Student: How does a helical minibinder grip a site where exposed hydrophobic side chains lie among strand backbone groups and acidic residues? That is the problem posed by this head decoration protein from Eubacteriales.

The target is: MNFTRTTYDNDMEILYSNANLVTFSGTVLAANVTEADEHGKKYVASGSLIDKDGNVVKQTGATGSETLSSTPASILYKTVDVTNGDEACSLIVEGYLRADRVLDGFSDKVVAAIKTALPNIKFI

The starting binder is: APEDQQLKIFEEMMQKQKKIAKKMKKGGNKASQPLYLKILRGLTADQAAFARWRRRLRRRRRRRD

Computed backbone of the complex, before any changes:
């Protein structure tokens, strides 16, 4: 059986468990993706940190001076296709998420900031 | 209190979603109709969910205090 080449199978893997999962609807901005992929598509991936304005929150700064580009308010539950503009999304505000899937690539200082900003999410 | 900050953030986000929906309705643009309906459906579901979440967060605060 062929799956699509998107991250659909991996979207279900950011949850450590589905206990106490709380999500709200939001809008993900297409402006988060400046360049389309090799297939002409623009995606915002499941597990992305999303601020109060629909922007993806990224680590910025040089090694040893890393910060967050803005304050995360939620985590994107499902990958969203924004190729054709801003799109509706599901935002996690409480639950049990896999640290290795969501926090991979952030420095320890930035991870501490993420956990402070998202007090109702446990990273396991 | 961190719980109050999170509740305020999501109240503001729900208001932004309402403004987006109002703008789409006034524009009358059929091309935006699928997103408009998704936003309305989400706002309807969110009202009860937000009330439950607020109650849960306030209960946690009382137990902690």
């Amino acid at each position: 059986m062929n799956f699509t080449r998107t991250t659909y199978d991996n979207d279900m893997e950011i949850l450590y468990s589905n206990a106490n999962l709380v999500t709200f609807s939001g809008t993900v901005l297409a402006a988060n993706v400046t360049e389309a992929d090799e297939h002409g598509k623009k995606y915002v991936a499941s597990g992305s940190l999303i601020d109060k304005d629909g922007n993806v929150v990224k680590q910025t700064g040089a090694t040893g001076s890393e910060t967050l580009s803005s304050t995360p308010a939620s985590i994107l539950y499902k990958t969203v296709d924004v190729t054709n503009g801003d799109e509706a999304c599901s935002l996690i505000v409480e639950g049990y998420l896999r640290a290795d899937r969501v926090l991979d690539g952030f420095s320890d200082k930035v991870v501490a900031a993420i956990k402070t900003a998202l007090p109702n999410i446990k990273f396991i | 209190a961190p719980e109050d900050q999170q509740l305020k953030i999501f109240e503001e986000m729900m208001q932004k979603q309402k403004k987006i929906a109002k703008k789409m309705k006034k524009g009358g643009n059929k091309a935006s109709q699928p997103l408009y309906l998704k936003i309305l459906r989400g706002l309807t579901a969110d009202q009860a969910a937000f009330a439950r979440w607020r109650r849960r967060l306030r209960r946690r605060r009382r137990r902690r205090d």

Tutor: It has to cover the oily surface while giving polar groups suitable partners. Here two binder helices lie across target F24 and V93, with target D53, E87 and E94 around them. All structures and outcomes we discuss are computed, not measured.

Student: The starting design is our incumbent. Binder K38 forms a salt bridge with target E87 and rests against A88. What does the swap K38R do?

Tutor: Predicted binding is essentially unchanged. R38 holds no steady contact, while binder I9 picks up target K52, so that bridge may be dispensable. The incumbent stays.

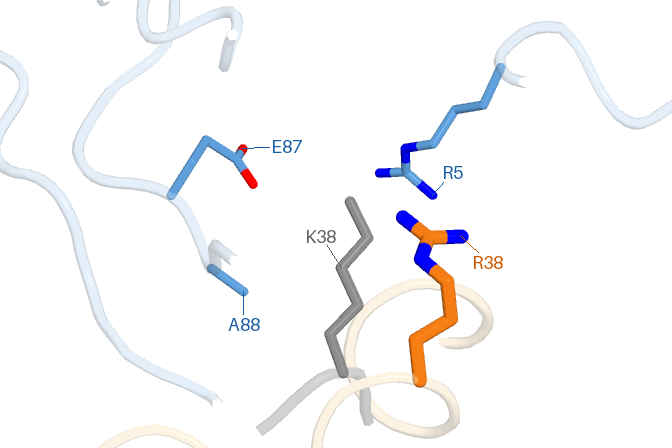
K38R is shown near target E87 and A88, with the old side chain gray, the new one orange and target residues blue. The close-ups each come from a single predicted structure, whose polar contacts are dashed; the text follows the consensus of the predictions, so the two can differ.

Student: What about K16W, I20V, D46Y and R56M together? Binder K16 bonds to target D53 and the K52 backbone, I20 grazes target T27, D46 touches target F24 and hydrogen-bonds to S25, and R56 pairs with target E94.

Tutor: Predicted affinity falls. W16 meets target T27 and Y46 still touches F24, but V20 and M56 make little contact. Losing salt bridges and the S25 hydrogen bonds probably hurts, though no swap is isolated.

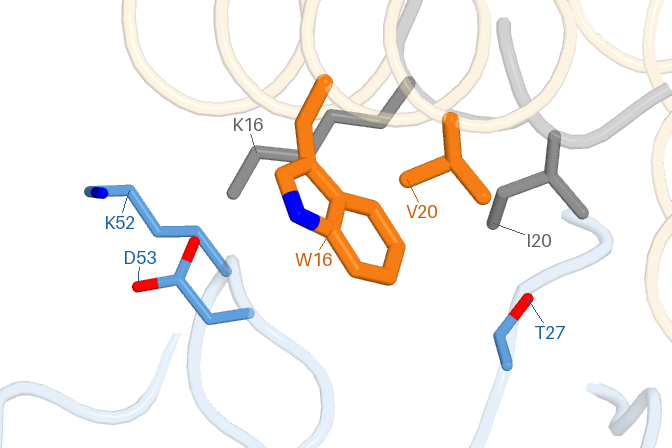
K16W and I20V appear with target T27, K52 and D53.

Student: Binder M13 leans on target K52. How does M13R fare?

Tutor: It ties with the incumbent and is not kept. Arginine hydrogen-bonds to the backbone of target S25, perhaps an even trade for the lost packing.

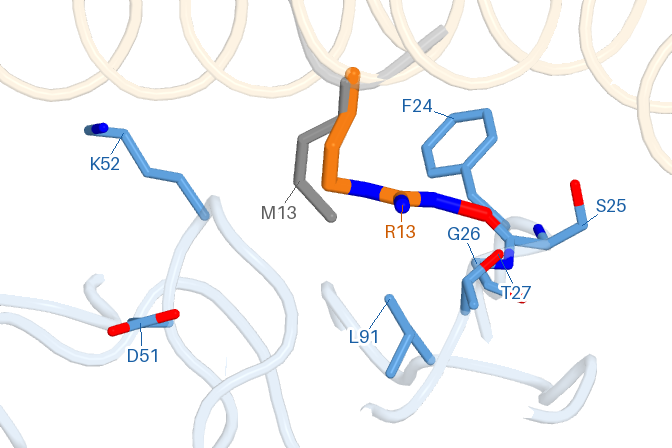
M13R is drawn among target F24, S25, K52 and L91.

Student: Consider Q6M, L35D, W53I and R56F. Binder Q6 contacts target A117 and P119, and L35 covers target E87 and A88. W53 spans target V22, F24 and V93 and, like R56, bonds to target E94.

Tutor: Predicted binding is far weaker, and no reliable complex emerges. Disturbing so much of the interface could explain it, but the blame cannot be divided.

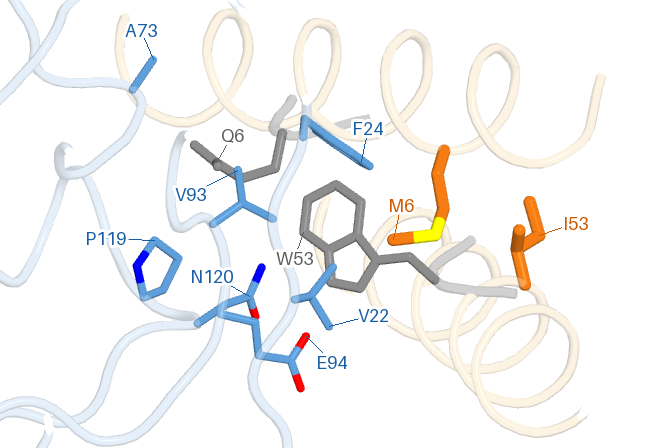
W53I and Q6M appear with target V22, F24, E94 and P119.

Student: And M13E, again replacing the methionine beside target K52?

Tutor: This candidate is inferior by the score. E13 only brushes target S25. Despite gains elsewhere, binder K16 loses target D53, and binder Q17 loses target G26 and T27. Since arginine is tolerated, negative charge is the likely trouble.

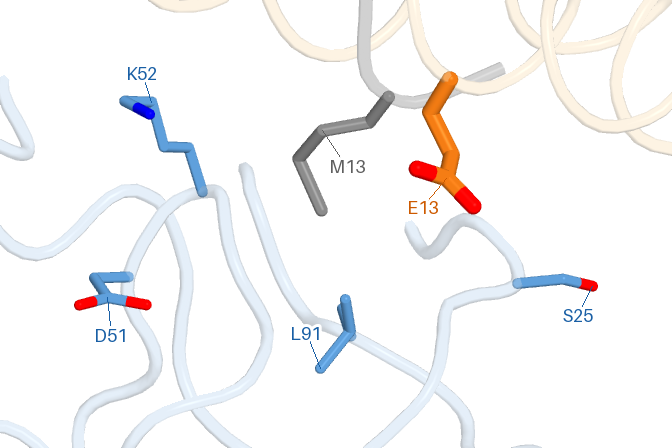
M13E is shown with target S25, D51 and K52.

Student: Binder R60 makes a salt bridge to target E94. What happens with R60Q?

Tutor: Predicted affinity holds level, and the incumbent stands. Glutamine finds no lasting partner, but binder R56 also pairs with E94, which may suffice.

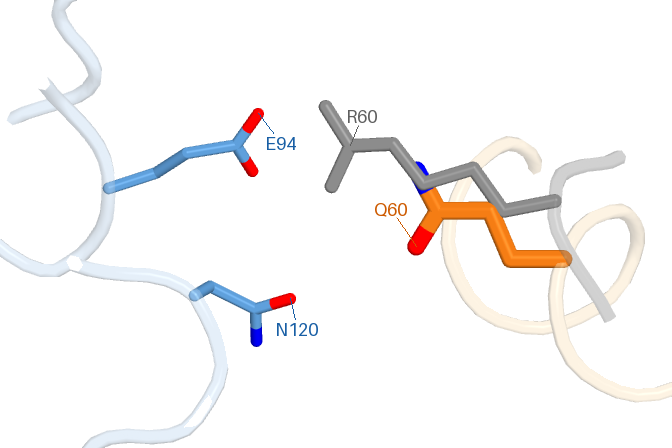
R60Q appears beside target E94 and N120.

Student: What of P2I, where the binder's proline just skims target P119?

Tutor: The score hardly moves, so proline stays. Isoleucine settles against P119, and binder Q17 gains a bond to the target G26 backbone, apparently without much benefit.

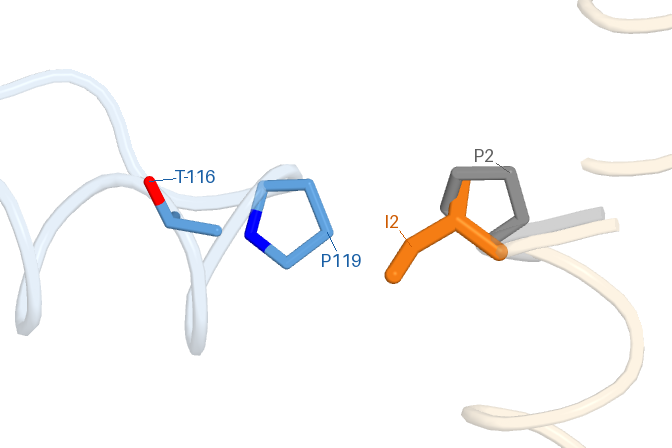
P2I is drawn with target T116 and P119.

Student: Take D46E, F50M, R56I and L57E. Binder D46 bonds to target S25 and, with F50, covers target F24. R56 pairs with target E94, while L57 grazes target E94 and N120.

Tutor: Predicted affinity falls steeply, leaving no trustworthy placement. The second helix plausibly needs some of that packing and polar pairing.

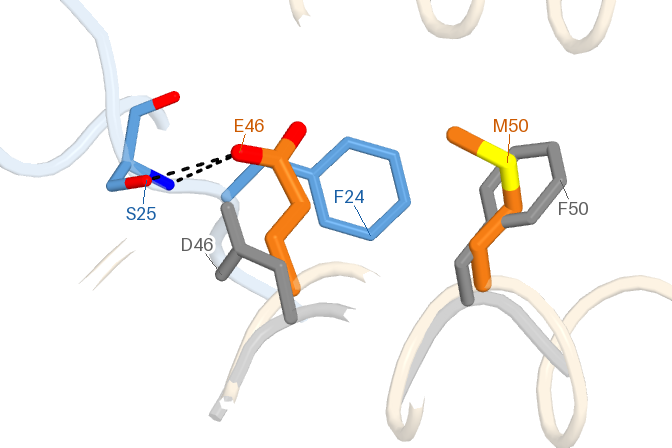
D46E and F50M appear with target F24 and S25.

Student: How about P2A, F10M, M13D and Q17L? Binder P2 skims target P119, F10 covers target F24, A73 and V93, M13 meets target K52, and Q17 contacts target G26 and T27.

Tutor: The candidate is far inferior by the score, and its docking is uncertain. An acid at binder position 13 echoes M13E, although any of these swaps could contribute.

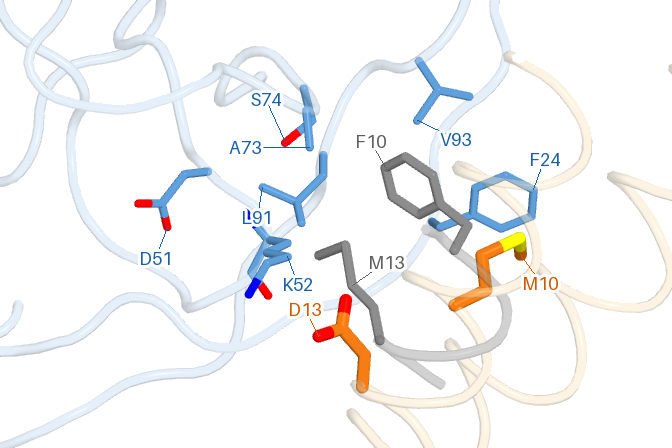
M13D and F10M, laid onto the earlier design's pose, appear with target F24, K52 and V93.

Student: Now D46E, F50R, R56E and L57D, at the binder positions facing target F24, S25 and E94?

Tutor: Predicted binding is much weaker, with no dependable pose to inspect. Acids near E94 and a charge against F24 are plausible liabilities.

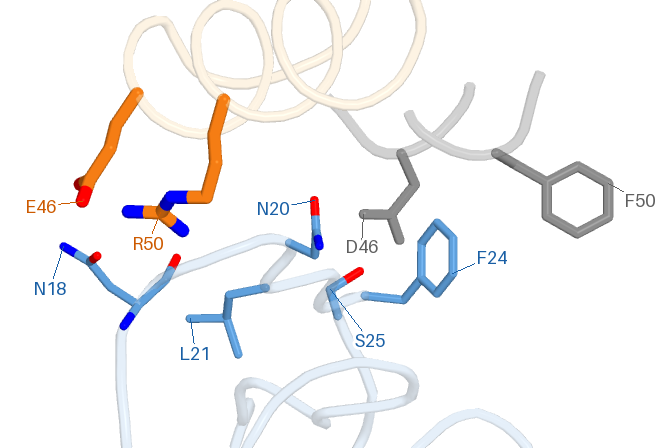
D46E and F50R, laid onto the earlier design's pose, appear with target F24 and S25.

Student: Binder F10 sits against target F24, A73 and V93. What does F10V do?

Tutor: Predicted affinity rises sharply, making this the new incumbent. V10 retains target F24, binder M14 now reaches it too, and binder Q17 bonds to the target G26 backbone. The smaller side chain probably lets the helix seat more comfortably than the ring allows.

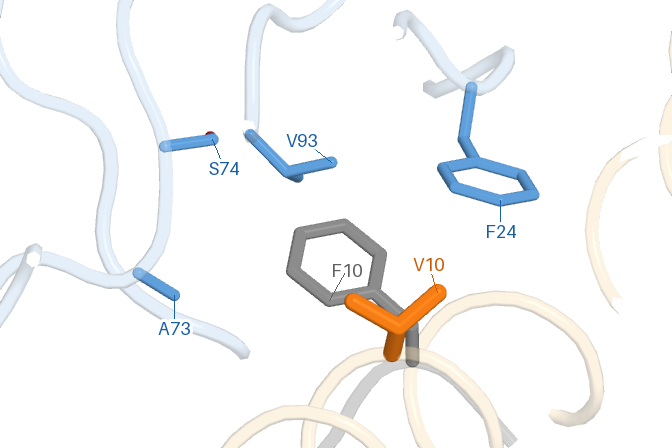
F10V is shown with target F24, A73 and V93.

Student: On that background come E3D, Q6T, A49K and W53Y. Binder E3 has no steady partner, Q6 contacts target A117 and P119, and A49 touches target F24. W53 covers target V22, F24 and V93 and bonds to E94.

Tutor: Predicted binding is stronger, and all four swaps join the incumbent. D3, T6 and Y53 hydrogen-bond to target N120. T6 also meets target V93, while Y53 keeps target V22, F24 and E94. K49 lies against target F24 and bonds to the T23 backbone, and binder Q5 now bonds to the backbone of target T116 and A117. This polar network likely helps, but no single swap can claim the credit.

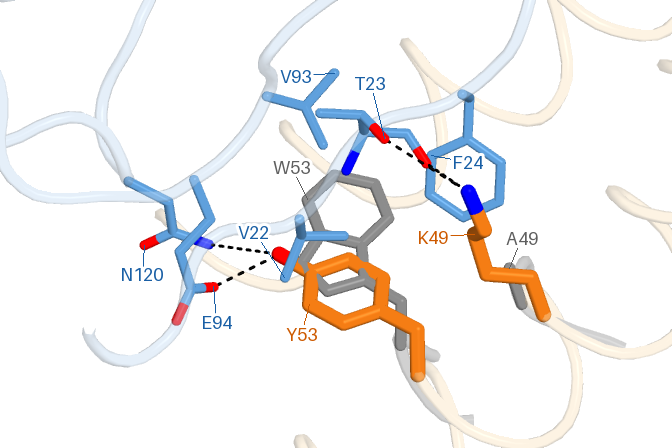
W53Y and A49K appear with target T23, F24, E94 and N120.

Student: What about L35G, L43A, K49A and R60T? Binder L35 covers target D86, E87 and A88, L43 grazes target S25, K49 holds target T23 and F24, and R60 pairs with target E94.

Tutor: By the score, it is far inferior to the incumbent. G35 and T60 lose their partners, and both alanines make only glancing contact. Because R60Q is neutral in the starting design, suspicion leans toward the lost leucine and lysine contacts, or glycine loosening the helix.

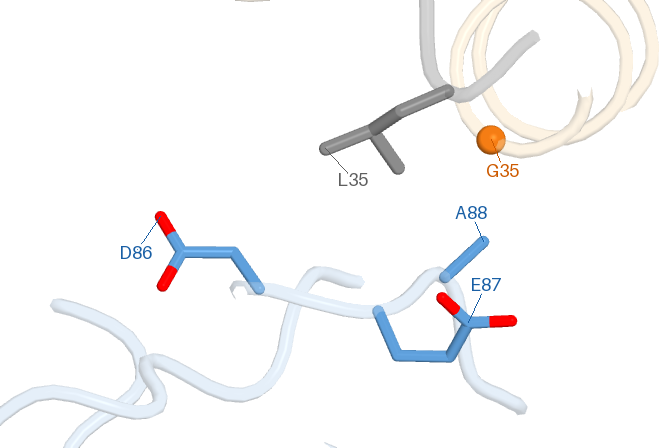
L35G is drawn with target D86, E87 and A88.

Student: Binder I20 now rests on target T27. How does I20K compare?

Tutor: Predicted affinity falls. Lysine keeps T27 and adds a salt bridge to target D86, but the binder's N-terminal contacts rearrange, and its Q5 loses the bonds to target T116 and A117. That may outweigh an exposed charge pair.

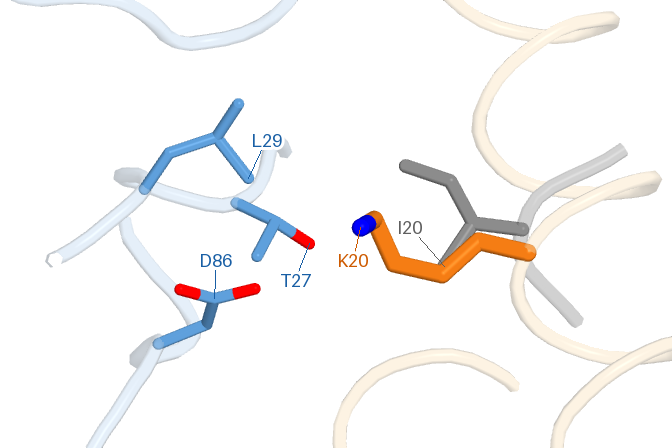
I20K appears with target T27, L29 and D86.

Student: Binder I39 makes only faint contact with target T27. And I39Q?

Tutor: Predicted binding comes out weaker. Glutamine hydrogen-bonds to target T27 and the G26 backbone, while binder Q17 loses its G26 bond and binder M13 leaves target F24. The two glutamines may compete for the same partners.

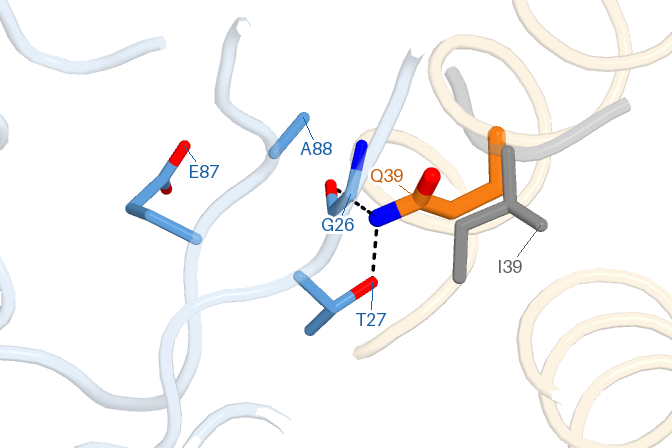
I39Q is shown with target G26, T27, E87 and A88.

Student: What does I20L do, replacing the isoleucine on target T27?

Tutor: It is inferior by the score. Leucine still touches T27, so the local contact does not explain the result. Distant contacts shift both ways, with binder M13 losing target F24. Together with I20K, this suggests that isoleucine's branched shape helps position the helix.

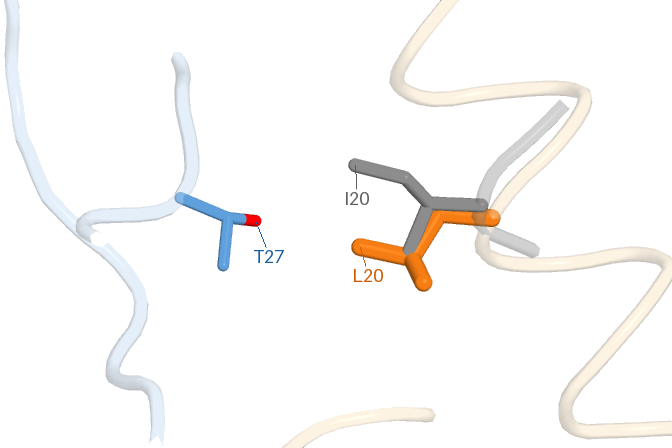
I20L appears beside target T27.

Student: Which design is best overall?

Tutor: The incumbent carrying E3D, Q6T, F10V, A49K and W53Y. Its predicted binding is far stronger than the starting design's, and its interface is modelled with confidence.

Its sequence is: APDDQTLKIVEEMMQKQKKIAKKMKKGGNKASQPLYLKILRGLTADQAKFARYRRRLRRRRRRRD

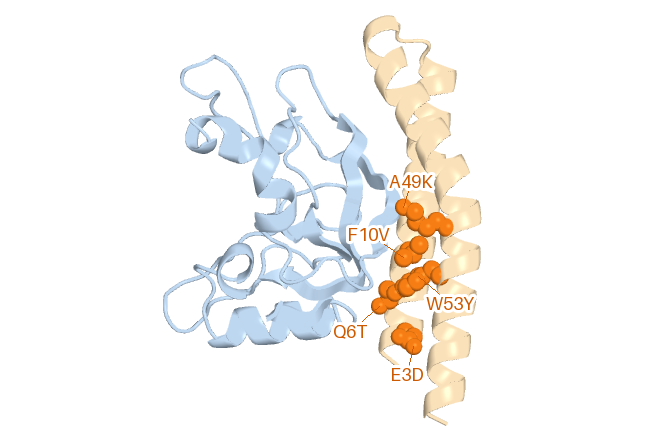
The final complex shows the target in pale blue and the binder in pale orange, with side chains that differ from the start as orange spheres.

Student: So what does this target want from a binder?

Tutor: The predictions favor a well-fitted hydrophobic center on target F24 and V93, with compact valine at binder position 10, methionine at 13, and aromatic F50 and Y53 against F24. Around it they favor hydrogen bonding: binder Q17, D46 and K49 along the target strand from T23 to T27, binder D3, T6 and Y53 at target N120, and binder Q5 at the target T116 and A117 backbone. Binder I20 and L35 supply aliphatic packing at the edge, while binder K16 and R56 answer target D53 and E94. Only F10V is an isolated gain, so many of these roles rest on contacts and grouped swaps.

The predictions disfavor a bulky ring at binder position 10, an acid at 13, lysine or leucine at 20, glutamine at 39, and stripping several contacts from the second helix together. The salt bridges from binder K38 and R60 each appear optional, and an added polar contact seems worthwhile only if the existing fit survives.